# A nanobody against a plasmid stabilization protein

The target is a plasmid stabilization protein from Gammaproteobacteria.

Target sequence: MQIRYEKKLLKDIKKLNNDKLKQKLKTIFELFETQNTMETIQNIKKLKSHENYYRLKISDYRLGFHYQNNIITIIRILHRKDIYKKFP

Starting nanobody, numbered sequentially rather than by an antibody scheme: QVQLQESGGGLVQAGGSLRLSCAASGSIDDIIGMGWYRQAPGKEREFVATINFLGRTKYADSVKGRFTISRDNAKNTVYLQMNSLKPEDTAVYYCAVGLARRRTPGSDVYYWGQGTQVTVSS

Predicted complex (target, then binder):
């Protein structure tokens, strides 16, 4: 799949002081790029109120992204307490 | 705007090594990746190597095992260590920088350096 990154994601990552989380993100983004479909990727939930928006669970964090036409756009990486307010 | 300053090109004998550098300045906060492309006379520009903002690297098959890309995040500088150089590696090498966007879908915005000549003699 093609992968894209939004400006807000880069700001979120700069605020993270967690090298293990950053390494997990690297692995997940590599997985997105190598897979032909999102359906083979675990821990993904679709947002009911927003078409083509998803979140992926990583420990206490949630990766918010959009998926359409084989393009994944990574938008946010937020703590689970913040994702419902700030994403999409 | 992003500005790119390339250096490290030159003339080297086959089997030799060179190290290219590319420093990015200006509006650098949105950089998602930096990399190298090359263009030999009469050929199309081709991908060489890239490194993204999380440190993932990719290489063209023709350079894999011989070239190593690395990045100094504090300096926003990318390096290309080129070992075991061949006459076929002779080209102008261009630094490239990709930026993040707000909109989905869309292609990345790319900025290009002026290029640095690498010449590998027999």

All structures and binding effects here are computed, and only experiments could confirm them.

## The binder loops along the target's strands

The first mutant, I32V+T104V, scores below the starting design, which remains the parent sequence. In CDR1, Val32 still rests on target Tyr5 and Leu10. In CDR3, Val104 keeps threonine's contacts with target His66 and Thr73 and adds Glu6. Binder Asp29, however, loses its salt bridge to target Lys14, which may explain the drop.

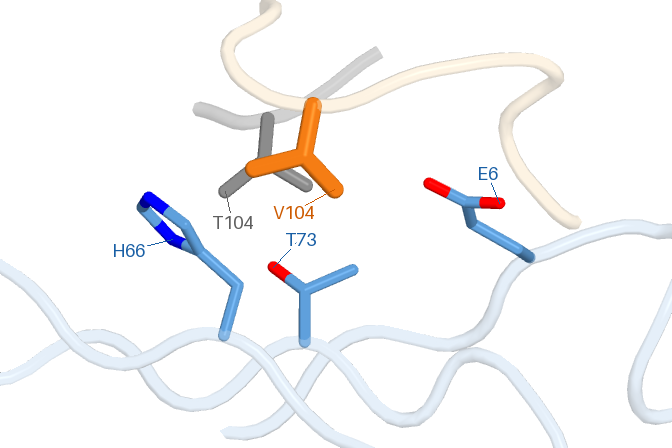
T104V beside target Glu6, His66 and Thr73, with the old side chain gray, the new one orange and target residues blue. Throughout, dashed lines are the polar contacts of just the one model drawn; the text counts only contacts that most of the models share.

R102Q+T104I leaves computed binding about level, and the parent sequence stays. Where binder Arg102 only grazes target Glu6 and Lys7, neutral glutamine settles against Lys7. Ile104 meanwhile gives up target His66 and Thr73, so a gain and a loss may cancel.

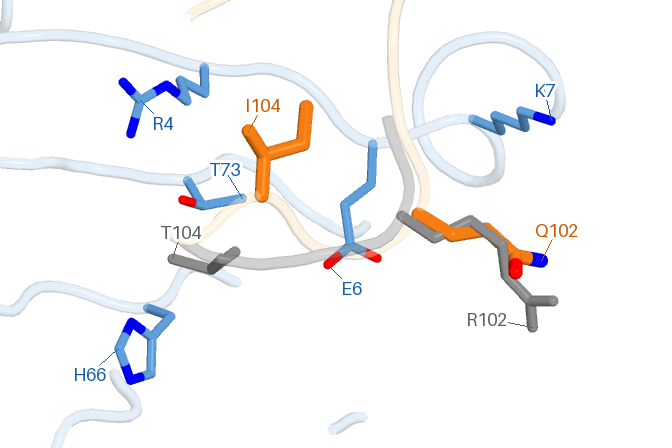
T104I and R102Q with target Arg4, Glu6, Lys7, His66 and Thr73.

K58H+G106T is predicted to impair binding severely and is discarded. In the parent sequence, CDR2 Lys58 pairs with target Glu33, and the backbone of CDR3 Gly106 hydrogen-bonds to target Arg4. Histidine is shorter than lysine and mostly uncharged, while threonine restricts the backbone. Either could matter, but the mutant cannot be placed reliably on the target.

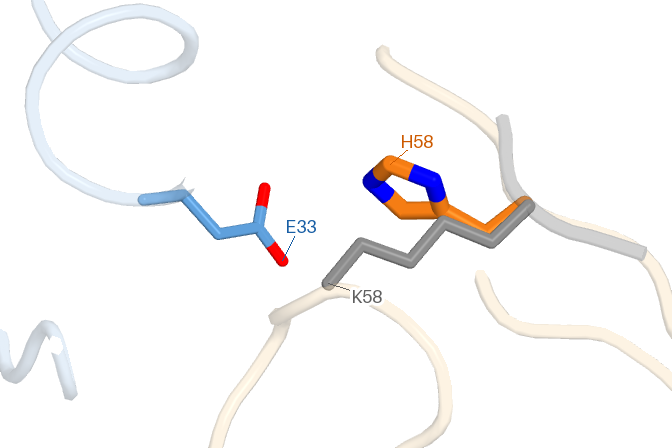
K58H and target Glu33.

G55L+D108G ranks lower and is not kept. CDR2 position 55 only brushes target Lys26, whether glycine or leucine. Gly108 in CDR3 forfeits aspartate's salt bridge to target Arg4, and the bridge from binder Asp29 to target Lys14 also disappears. Lost charge pairing is a plausible cause.

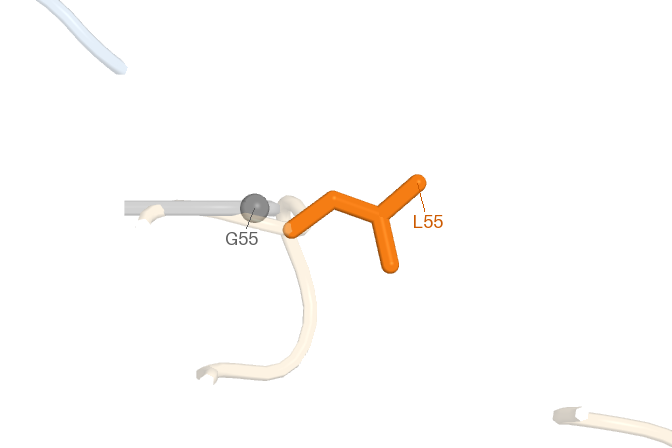
G55L, with no target residue close enough to draw.

With F53P+P105I, computed binding falls sharply, so the parent sequence stands. CDR2 Phe53 lies against target Tyr5 and Ile13, whereas CDR3 Pro105 has no lasting contact. No dependable bound structure emerges. Losing the aromatic ring is a likely problem, although removing one proline and adding another could also distort both loops.

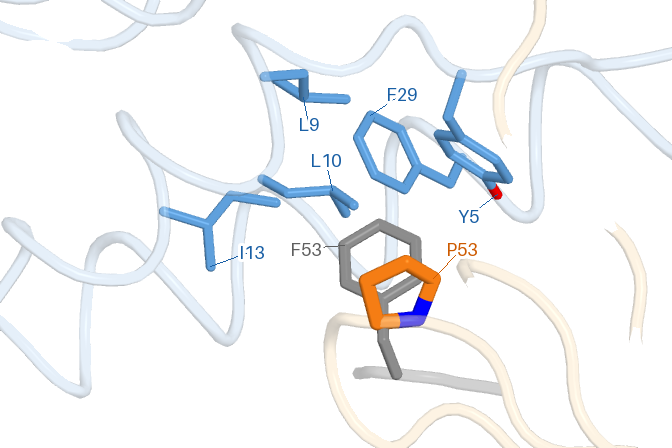
F53P among target Tyr5, Leu9, Leu10, Ile13 and Phe29.

A100V+R101I+G106I also scores far below the parent sequence and is dropped. Binder Ala100 fits against target Glu6, Lys7 and Leu10, but valine merely skims Tyr5. Ile101 touches target Arg4 without Arg101's backbone hydrogen bond to Tyr5, and Ile106 loses glycine's bond to Arg4. These branched side chains may stop CDR3 from lying close to the target's strand.

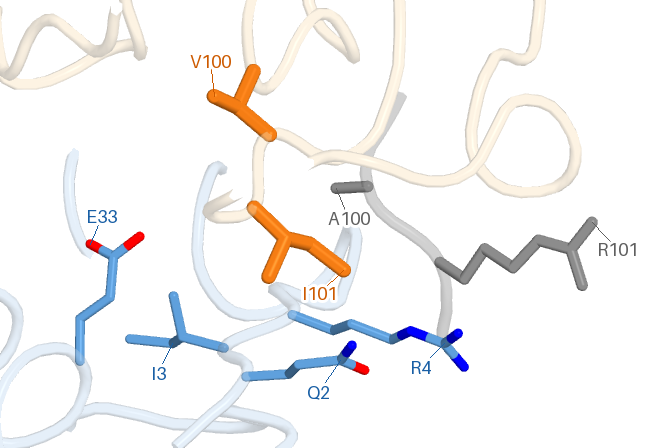
A100V and R101I with target Gln2, Ile3, Arg4 and Glu33, the old binder laid onto the new pose.

## CDR2 and CDR3 at the target's charged residues

R56S+T104V+S107G is predicted to improve binding and becomes the parent sequence. CDR2 Arg56 touches target Glu30 and forms a salt bridge with Glu33. Serine gives up that bridge but hydrogen-bonds to Glu30 and also contacts Lys26. Val104 has no steady partner here, and Gly107, like the serine it replaces, hardly reaches target Arg4. A small polar residue may suit the helix surface, though no mutation can be credited alone.

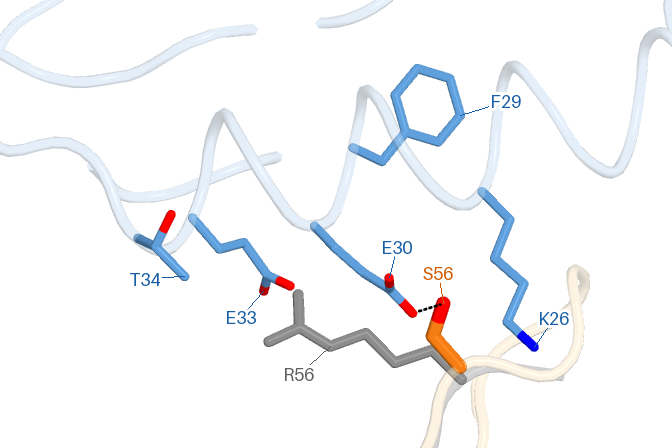
R56S facing target Lys26, Phe29, Glu30, Glu33 and Thr34.

Computed binding goes up with R102D+P105G, and both mutations are carried forward. In the parent sequence, binder Arg102 now holds its positive charge against target Lys7. Aspartate replaces that likely repulsion with a salt bridge. Position 105 still makes no steady contact, but glycine may let the loop settle: binder Ala100 gains contact with target Glu6, and Val104 with target His66 and Ile75.

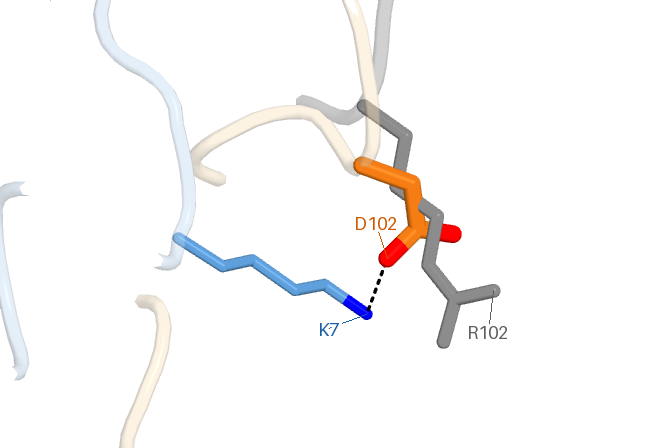
R102D and target Lys7.

R103N+D108Q ranks about the same as the parent sequence and is not adopted. Binder position 103 stays at the fringe of target Glu6. Gln108 touches target Arg4 without aspartate's salt bridge. Possibly in compensation, binder Gly106 gains a backbone hydrogen bond to Arg4, and binder Arg101 no longer presses against that like charge.

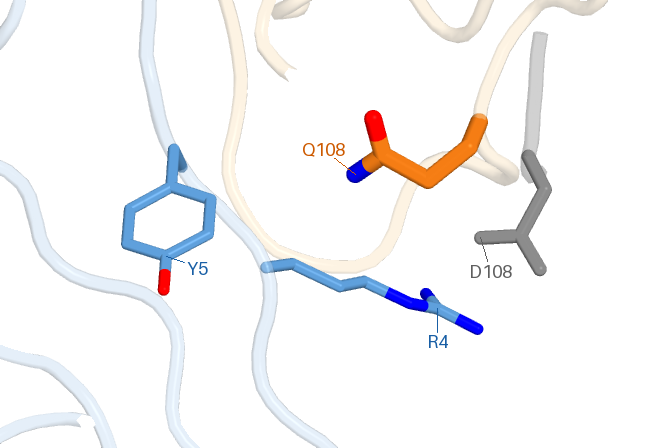
D108Q near target Arg4 and Tyr5.

D30Y+S56W+A100L is expected to hurt binding greatly and is set aside. CDR1 Tyr30 spreads over target Lys7, Leu10 and Lys11 but loses aspartate's salt bridge to Lys7. Trp56 abandons the hydrogen bond to target Glu30 and covers Leu25, Lys26 and Phe29, while binder Leu54 shifts from target Leu25 and Lys26 to Ile13. Leu100 touches target Tyr5 instead of Leu10, and binder Asp29 releases target Lys14. The added bulk seems to displace contacts that already fit.

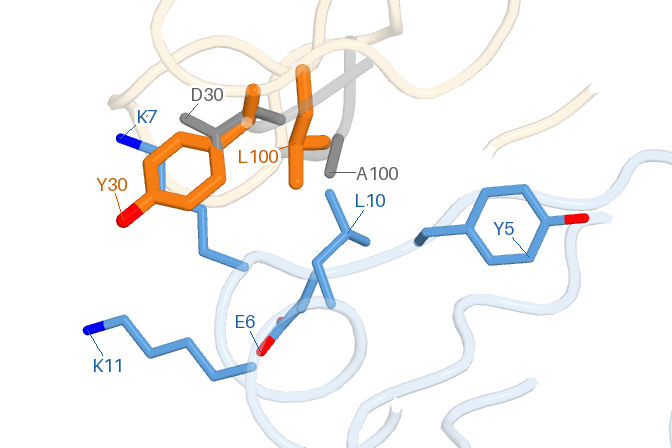
A100L and D30Y with target Tyr5, Glu6, Lys7, Leu10 and Lys11.

S56T+R103L+G106T scores below the parent sequence, which is retained. Thr56 preserves the hydrogen bond to target Glu30, and position 106 remains without a stable contact. Leu103 moves in from the periphery, bonding through its backbone to target Glu6 and touching Thr73 and Ile75. Binder Val104 loses its own backbone bond to Glu6 and its contact with target His66, and binder Arg101 loses a backbone bond to target Lys7. This apparent slip of CDR3 may cost more than it gains.

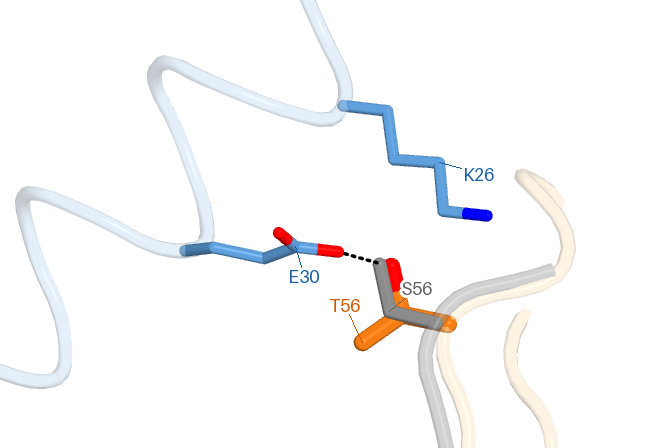
S56T beside target Lys26 and Glu30.

## The target's helices and the surrounding loops

L54R+G55Y+S56V ranks far lower and is rejected. In the parent sequence, binder Leu54 nestles against target Leu25, Lys26 and Phe29, Gly55 skirts Lys26, and Ser56 bonds to Glu30. Arginine would bring positive charge to a largely nonpolar patch beside a lysine, and valine has no hydroxyl. These remain inferences, because the mutant's position on the target is uncertain.

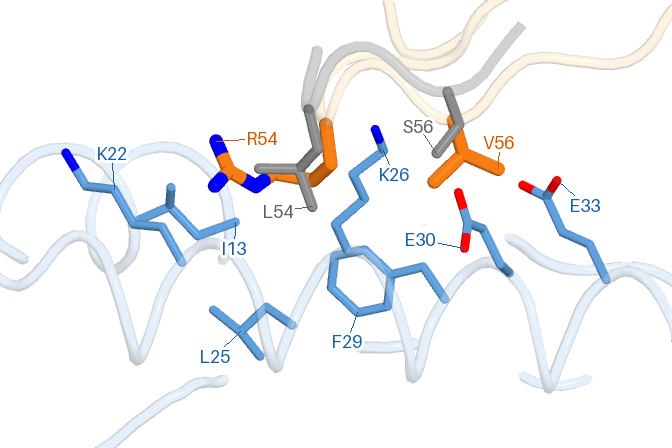
L54R and S56V with target Ile13, Lys22, Leu25, Lys26, Phe29, Glu30 and Glu33.

For L54K+D102E, computed binding drops steeply, and the parent sequence is unchanged. Again no trustworthy complex is found. Glutamate keeps the charge that pairs binder Asp102 with target Lys7, though with a longer reach. Suspicion therefore falls more on replacing the leucine that covers target Leu25 and Phe29.

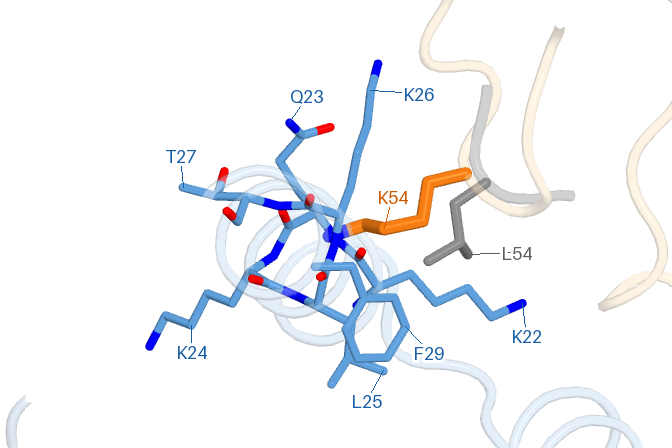
L54K with target Lys22 through Thr27 and Phe29, the mutant laid onto the earlier design's pose.

R103N+G107P is expected to help and becomes the new parent sequence. Asn103, like arginine, scarcely meets target Glu6, and neither glycine nor proline at 107 holds a contact. Binder Asp108 does gain packing against target Arg4. Proline might stiffen CDR3 in a useful shape, but the contacts explain little of the result.

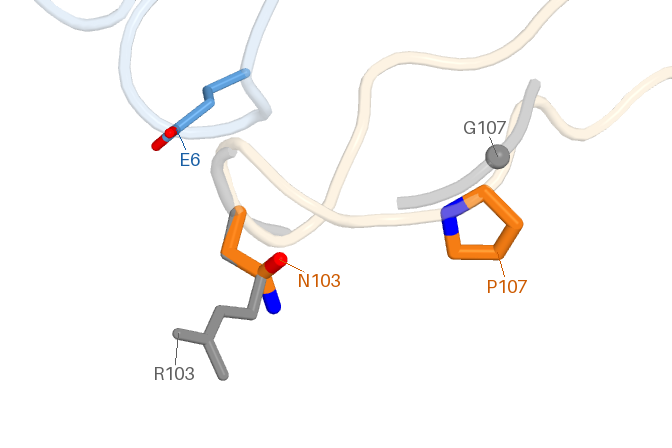
R103N and G107P with target Glu6.

I32V+G33I+N52A is predicted to impair binding and is not carried forward. Val32 keeps target Tyr5 and Leu10, Ile33 reaches Tyr5 where glycine had no steady contact, and CDR2 position 52 remains marginal to Tyr5. Elsewhere, binder Ser56 and Lys58 lose their polar links to target Glu30 and Glu33, suggesting that CDR2 is nudged out of place.

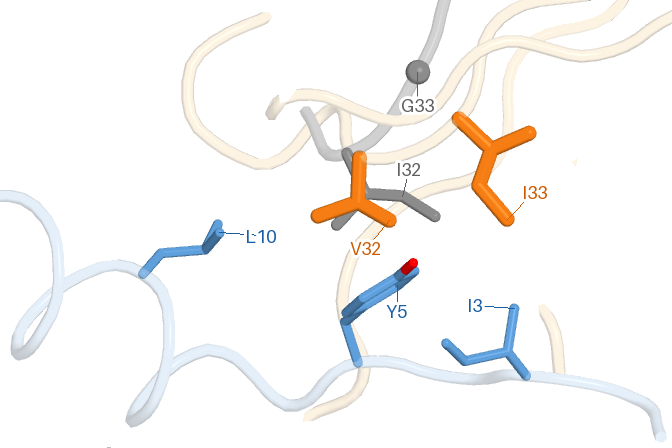
I32V and G33I near target Ile3, Tyr5 and Leu10.

L54N+G55N+S56V scores far below the parent sequence and is discarded. Its binding mode is unresolved. Asn54 would offer a polar amide to target Leu25 and Phe29, Asn55 replaces a flexible glycine near target Lys26, and Val56 cannot make serine's bond to target Glu30. Charged and neutral polar replacements for Leu54 have all fared poorly, though always alongside other mutations.

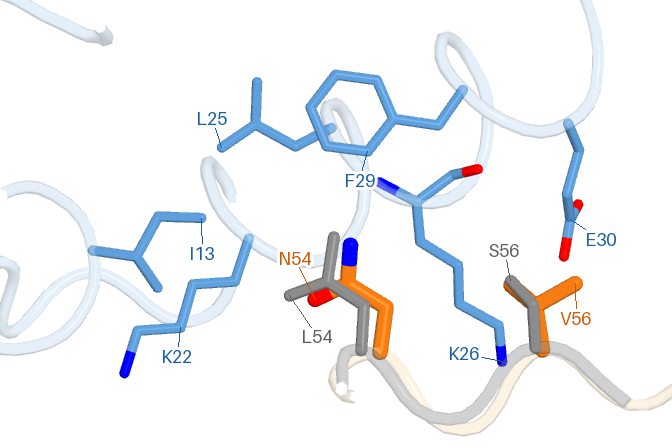
L54N and S56V with target Ile13, Lys22, Leu25, Lys26, Phe29 and Glu30, the mutant laid onto the earlier design's pose.

## The whole interface

The best design carries R56S+R102D+R103N+T104V+P105G+S107P, with position 107 passing through glycine on the way. It ranks far higher than the starting nanobody, and its interface is modelled with confidence.

Final sequence: QVQLQESGGGLVQAGGSLRLSCAASGSIDDIIGMGWYRQAPGKEREFVATINFLGSTKYADSVKGRFTISRDNAKNTVYLQMNSLKPEDTAVYYCAVGLARDNVGGPDVYYWGQGTQVTVSS

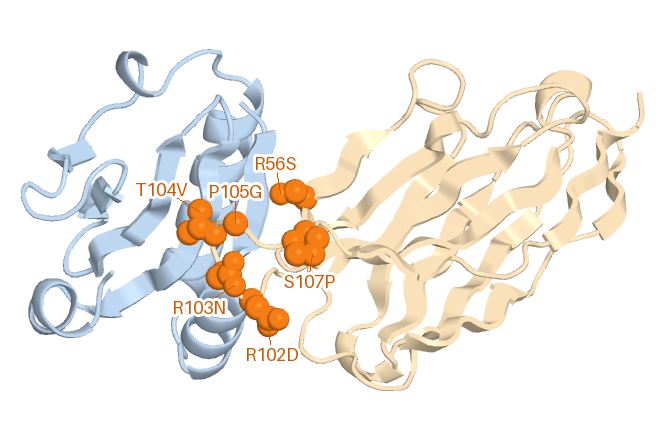
The final complex, with the target pale blue, the binder pale orange and side chains that differ from the start as orange spheres.

The predictions favor a hydrophobic center: binder Ile32 and Phe53 on target Tyr5 and Leu10, with Phe53 also reaching Ile13, and binder Leu54 on target Leu25, Lys26 and Phe29. Around it they favor complementary charges. Binder Asp29 meets target Lys14, Asp30 and Asp102 meet target Lys7, Asp108 meets target Arg4, and Lys58 meets target Glu33. Binder position 56 appears to suit a small hydroxyl residue that can bond to target Glu30.

In CDR3, the models favor a compact Ala100, backbone hydrogen bonds from Arg101 and Val104 to target Tyr5, Glu6 and Lys7, and Val104 resting on target His66 and Ile75. They argue against charged or polar residues at binder position 54, losing the ring at 53, bulk at 100, branched residues at 106, and positive charge facing target Lys7. Because every mutant combines mutations, these preferences describe patterns rather than isolated effects.